The target was azurin from a Bacteroidota bacterium, and the starting design was a 93-residue helical minibinder. All structures and outcomes here are a model's predictions, not laboratory measurements.

Target sequence: MKKTFNIMTIACITGLFLASCGNSADNSAAQNDHAQHEHAAETSEPTSSTAESPSASTSSNTLVVESNDQMQFNVNELKVKAGEPIHLTLKHVGKMAKEVMGHNLVVLKAGTDVTKFAESAINAKDTDYIPAGDEVIAHTKLIGGGEETSIDFTLTEAGTYDFICSFPGHVGIMKGKIIAE

Starting design: DEEEFIDEFGAIMNEVLQAAKAAVSEEEFNRVARRMRRKAVRLFKRQYRRLVGGGNLTPETRRQLKLLAAMYDFFEIAAPMLRGDLLEARAAQ

Co-folded model of the target and the binder:
Amino acid sequence: MKKTFNIMTIACITGLFLASCGNSADNSAAQNDHAQHEHAAETSEPTSSTAESPSASTSSNTLVVESNDQMQFNVNELKVKAGEPIHLTLKHVGKMAKEVMGHNLVVLKAGTDVTKFAESAINAKDTDYIPAGDEVIAHTKLIGGGEETSIDFTLTEAGTYDFICSFPGHVGIMKGKIIAE
Amino acid sequence: DEEEFIDEFGAIMNEVLQAAKAAVSEEEFNRVARRMRRKAVRLFKRQYRRLVGGGNLTPETRRQLKLLAAMYDFFEIAAPMLRGDLLEARAAQ
Repeated sequence: MKKTFNIMTIACITGLFLASCGNSADNSAAQNDHAQHEHAAETSEPTSSTAESPSASTSSNTLVVESNDQMQFNVNELKVKAGEPIHLTLKHVGKMAKEVMGHNLVVLKAGTDVTKFAESAINAKDTDYIPAGDEVIAHTKLIGGGEETSIDFTLTEAGTYDFICSFPGHVGIMKGKIIAE
Repeated sequence: DEEEFIDEFGAIMNEVLQAAKAAVSEEEFNRVARRMRRKAVRLFKRQYRRLVGGGNLTPETRRQLKLLAAMYDFFEIAAPMLRGDLLEARAAQ
């Protein structure tokens, strides 16, 4: 059980995981016919072709990001001006409790290994899944459905910065980039 | 539809959460968790069949299948996490 808790490894074999679950719980085999084809497509992250993140960004580095009960952020890219204050509001537009579908937004230093960070975050429940260390530039608190929170921070150097939700199991979908120019 | 799936998934997760808060023993929690896991497996299989049963996979359907798989992976993490919360809370008593 704990070995399958390594979410990064299992996320790569999503189709096989569903088939395994179906075989152990029920005699349903529907997963087997189609999941095999989806397995091969994992190597490319599909960028939504219909969503350019229309920068809701104003001239003042003011951002609103939504999160939901389907484990999604509404954007995967944010553009900001380096060196200027950023005001970021995270909204949880779902209904589920923080304990089971909580979301935060965590801004990481450029070059941080997101996978290793997310693994360490699993054990940081007492700090809203923000592990100790110096990899985090800014983070919101963890929120549940119907809640919102805001943070202020500055990205002093131009570059690309990852943002994630660090709630256990969310980083496979809930990730994006802040482009500071 | 997607709203019905989200509501049913939310109800399952809420029952696991309430069991973690209220269970007087790990055995009681595990009984609820096993029942909810069976419901979750049926729910995810039904949603999978709905998404692929229409024929050709569109880019939108492929996106929704990837999301469905990620939500299932998350479900498998959440139940052990909530059981750990139960054990931690009992040790603090």

The binder set helices 1 and 3 against the target's loops. From helix 1, I6 met target Q70, while F9, M13 and L17 covered target M96, E99 and V100. From helix 3, F74 nestled among target M71, V100, M101, F167 and H170, with A70, M71, M81 and L82 making further contacts. Binder D85 formed a salt bridge with target K125, and binder E88 lay near the like-charged target D126.

## Design 1: L67N

Binder L67, in helix 3, rested against target Q70 and Q72. Its mutation to asparagine was favored by the calculation, and L67N became the running best. The binder repositioned, bringing N67 against target I173 and ending the close approach of binder E88 to target D126. An amide may suit this glutamine-lined edge better than leucine, though relief of the charge repulsion could also have helped.

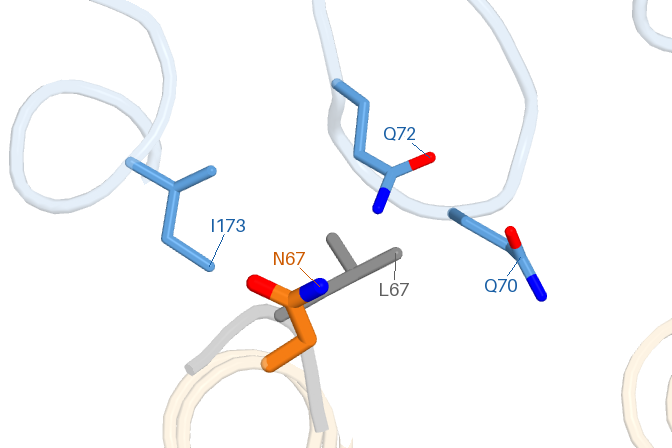
L67N is shown with target Q70, Q72 and I173, the old side chain in gray, the new one in orange and the target's residues in blue. These views use one predicted model apiece and draw its polar contacts as dashes; a bond that most other predictions lack is treated as absent in the text.

## Design 2: M13F, N67M, A70F

In the running best, M13 of helix 1 lay on target M96 and V100, while N67 and A70 of helix 3 both met target I173. With all three mutated, computed binding went down sharply. No reliable placement emerged. The larger side chains may have crowded the interface, but none could be blamed individually.

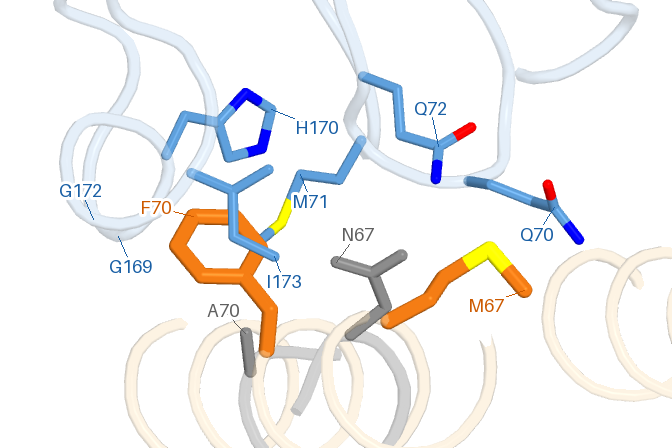
A70F and N67M are laid onto the earlier pose, near target Q70, Q72, H170 and I173.

## Design 3: R63N, L68H, D73S

These helix 3 mutations replaced residues facing the target's N-terminal region: R63 grazed target E45, L68 touched target F17, and D73 touched target I10. The design performed about the same in silico and was not kept. The binder moved, and none of the new residues held a consistent contact, suggesting that the old contacts contributed little.

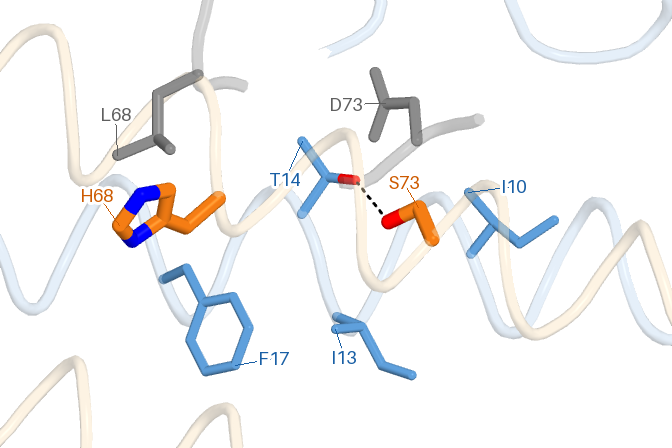
D73S and L68H are shown with target I10, I13, T14 and F17.

## Design 4: E2K, F44Y, R62L

Binder E2, in a loop, hydrogen-bonded to target Q70. F44 of helix 2 and R62 of helix 3 only brushed target F17 and S28, respectively. The calculation strongly disfavored the combination and could not place the binder with confidence. Reversing the charge at position 2 might have hurt, but its effect could not be separated from the others.

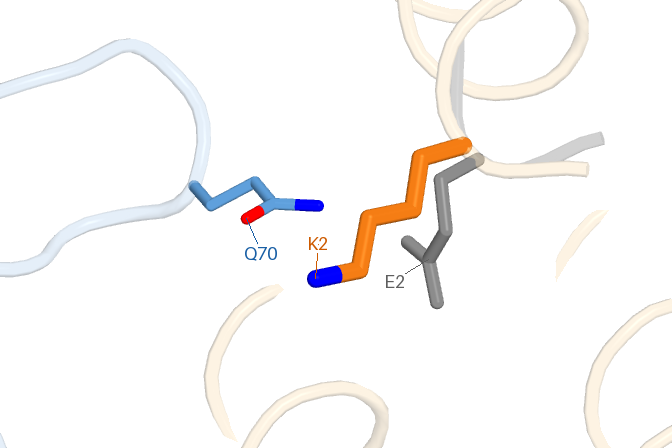
E2K is superimposed on the earlier pose beside target Q70.

## Design 5: D73S

Here the mutation of binder D73, which lay against target I10, was made alone. Computed binding was essentially unchanged, and the running best stood. Serine made no lasting contact in the shifted complex. An aspartate offers little to an isoleucine, which may be why losing that pairing mattered so little.

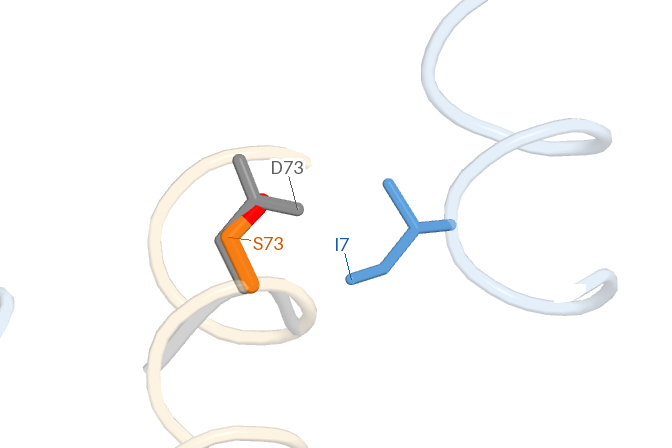
D73S is shown near target I7, with the old binder laid onto the new pose.

## Design 6: K66V, D73G, F74W

In helix 3, K66 formed a salt bridge with target E42, D73 touched target I10, and F74 occupied the largely hydrophobic patch around target M101 and F167. This design underperformed badly in silico, and its binding mode was left uncertain. Tryptophan may have been too large for the site, or glycine may have destabilized the helix; neither mutation was tested alone.

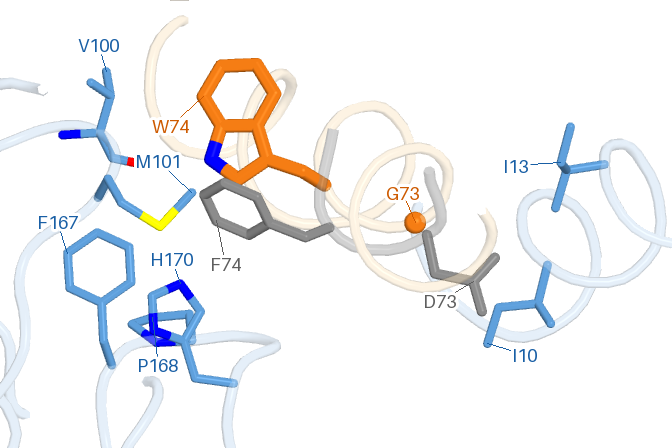
F74W and D73G are laid onto the earlier pose, among target I10, V100, M101, F167 and H170.

## Design 7: K45V, Y48F, M81L

K45 and Y48 of helix 2 leaned on target L16 and F17, while M81 of helix 3 covered target F167 and P168. Computed binding went down, so the mutations were dropped. V45 only skimmed target I13, F48 had no stable partner, and L81 kept target P168 but exchanged F167 for I122. As the binder shifted, its E2 lost the hydrogen bond to target Q70 and its F74 lost target V100. That loosening around the main patch plausibly explained the decline.

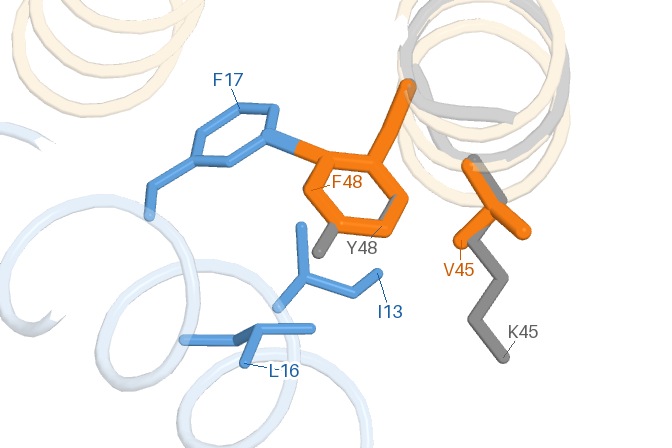
Y48F and K45V are shown with target I13, L16 and F17, the old binder laid onto the new pose.

## Design 8: K45H

Binder K45, which touched target L16 from helix 2, became histidine. The calculation was indifferent, and the mutation was not carried forward. H45 found no regular partner, while a shift brought binder Y72 against target I10. The lysine's contact appeared dispensable.

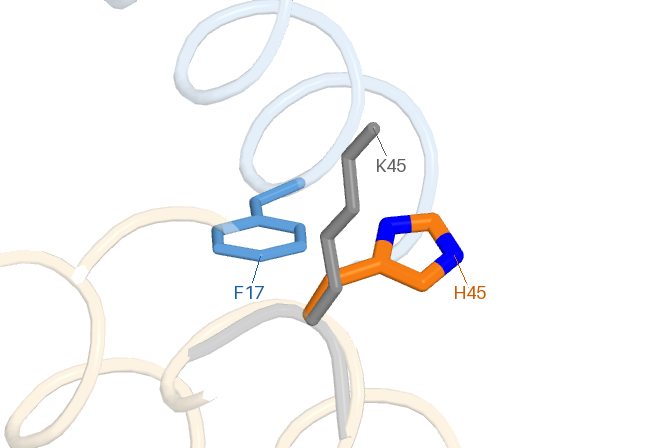
K45H is shown near target F17, with the old binder laid onto the new pose.

## Design 9: F9Q

The ring of binder F9, in helix 1, lay against target M96. Replacing it with glutamine was heavily disfavored by the calculation. Q9 hardly reached M96, and new contacts from binder Y48 and Y72 to target I13 and I10 did not compensate. Aromatic rings pair well with methionine, and a polar amide probably could not supply the same nonpolar cover.

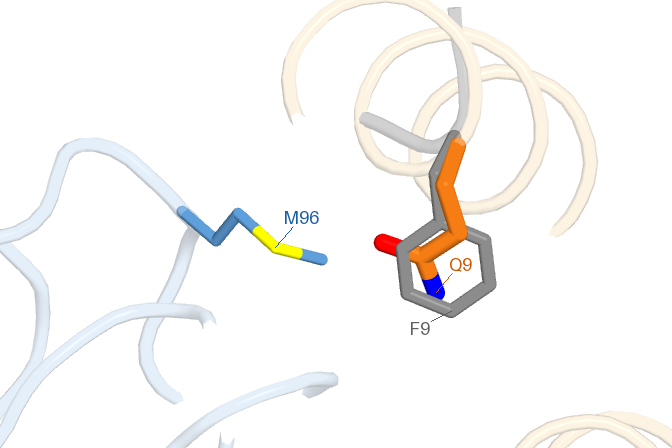
F9Q is shown beside target M96, with the old binder laid onto the new pose.

## Design 10: L57E, K66S, I77V

Binder L57, in a loop, grazed target D26. In helix 3, K66 paired with target E42 and I77 lightly touched target G169. The design underperformed the running best in silico. After the binder moved, E57 had no consistent contact, S66 brushed target F17, L18 and C21, and V77 brushed target P168. The salt bridge was gone, but the contacts did not single out a cause.

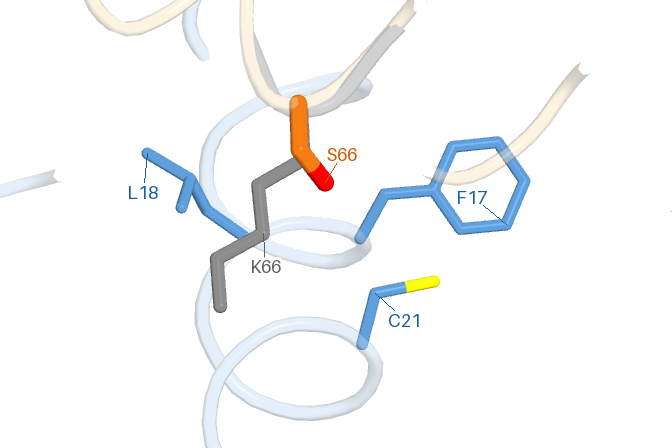
K66S is shown with target F17, L18 and C21, the old binder laid onto the new pose.

## Design 11: Y72I

Binder Y72, in helix 3, rested on target I13. With isoleucine there, computed binding fell steeply, and no dependable pose was found. One peripheral contact hardly explained so large a loss. The tyrosine may have supported the binder's own fold, and a β-branched residue is also a poor fit for many helical positions.

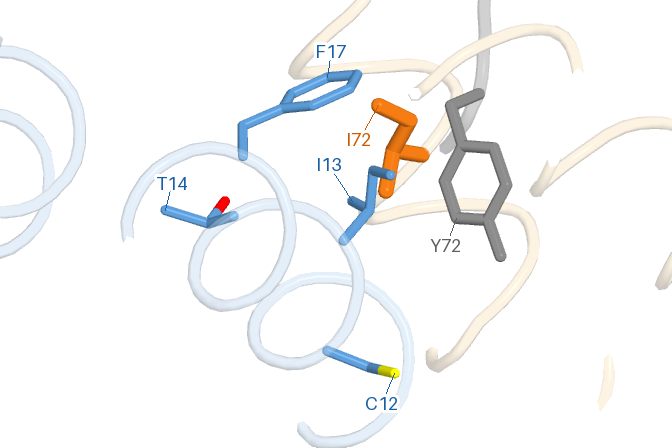
Y72I is superimposed on the earlier pose, near target C12, I13, T14 and F17.

## Design 12: E2N, K66T, P80E

Binder E2 hydrogen-bonded to target Q70, K66 paired with target E42, and P80, within helix 3, touched target F5. Computed binding went up, and this design became the running best, adding these mutations to L67N. In the adjusted pose, N2, T66 and E80 only grazed target Q70, I173 and K3, respectively, so the old hydrogen bond and salt bridge were not essential. Such faint contacts did not explain the gain. Removing a proline may have steadied helix 3, though P80E was never isolated.

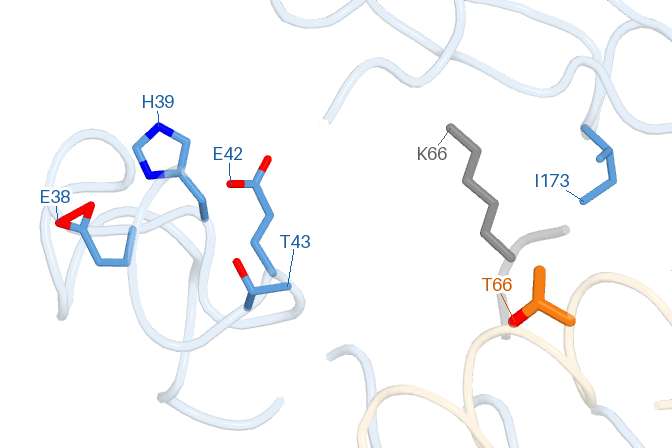
K66T is shown with target E38, H39, E42, T43 and I173.

## Design 13: E27A, V52T, G53A

Binder E27 and V52 in helix 2, and G53 in the following loop, had no persistent contact with the target. The calculation neither favored nor disfavored their mutation, and the running best was retained. Despite some movement, the replacements also stayed out of contact, consistent with tolerant positions outside the interface.

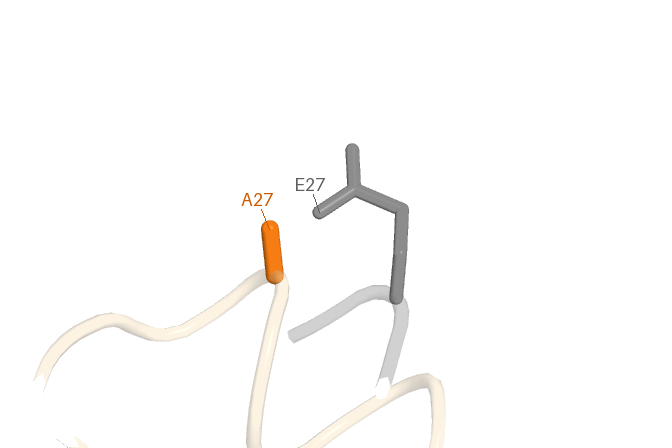
E27A is shown with no target residue close enough to be drawn.

## Design 14: D85A

Binder D85, in helix 3, made the salt bridge to target K125. The alanine variant performed comparably in silico and was not adopted. A85 only just reached K125, and binder Y72 picked up target T9 as the complex rearranged. The charge pair probably added little, as is common for salt bridges exposed to water.

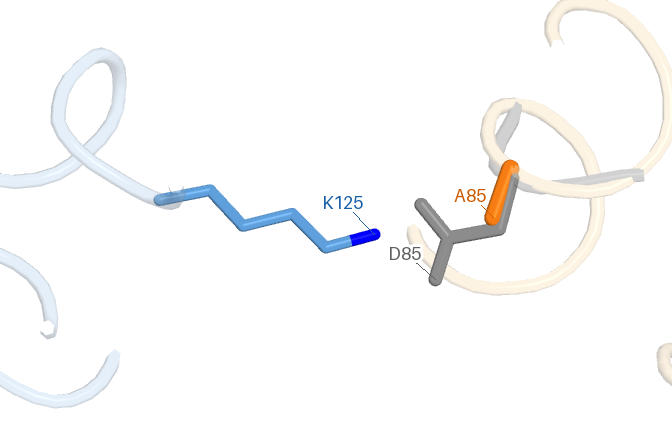
D85A is shown beside target K125, with the old binder laid onto the new pose.

## Design 15: M81E

Binder M81 spanned target F167 and P168 from helix 3. Glutamate in its place was disfavored by the calculation. E81 kept P168 but lost F167, while the shifted binder gained a contact between its F44 and target F17. A carboxylate suits this nonpolar surface poorly. Leucine had also lost F167 in design 7, alongside other mutations, so methionine's reach may matter as well as its hydrophobicity.

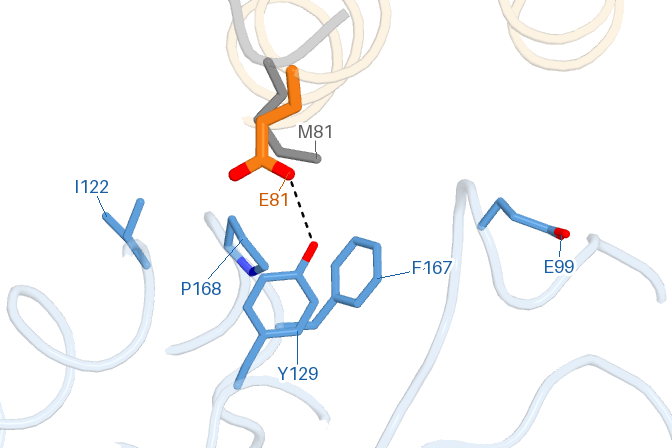
M81E is shown with target E99, I122, Y129, F167 and P168.

## What the target wants

Design 12 was the best overall, carrying E2N, K66T, L67N and P80E. It far outperformed the starting design in silico, and its interface was predicted with confidence.

Final design: DNEEFIDEFGAIMNEVLQAAKAAVSEEEFNRVARRMRRKAVRLFKRQYRRLVGGGNLTPETRRQLTNLAAMYDFFEIAAEMLRGDLLEARAAQ

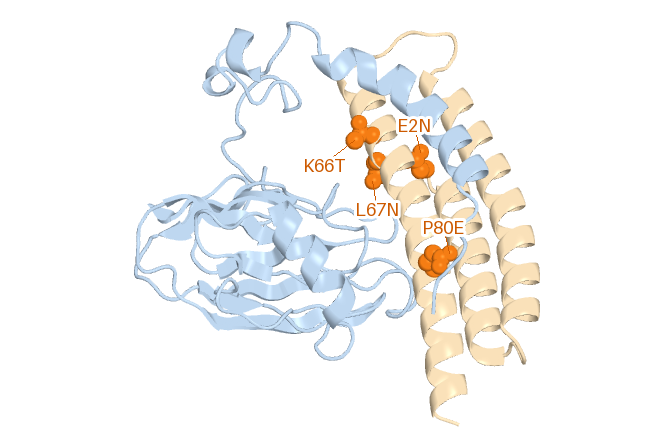
The whole final complex is shown with the target in pale blue, the binder in pale orange and the side chains that differ from the start as orange spheres.

The predictions favored nonpolar cover for the target's loops. Binder F9, M13, L17 and L82 covered the area around target M96 and V100, while F74 sat centrally among target M71, V100, M101, F167 and H170. Binder I77 lay on target P168, M81 on F167 and P168, and the small A70 on I173. Single mutations supported an aromatic residue at binder position 9, methionine at 81 and tyrosine at 72, although Y72 was not a steady part of the final interface.

At the polar edge, the calculation preferred asparagine to leucine at binder position 67. In the final design, N67 hydrogen-bonded to target Q72 and the backbone of target Q70, with binder I6 and M71 also against Q70. The salt bridge to target K125 and most contacts with the target's N-terminal region appeared optional.

The predictions argued against glutamine at binder position 9, glutamate at 81 and isoleucine at 72. They also counseled caution with added bulk at positions 13, 70 and 74, though that evidence came only from combined mutations.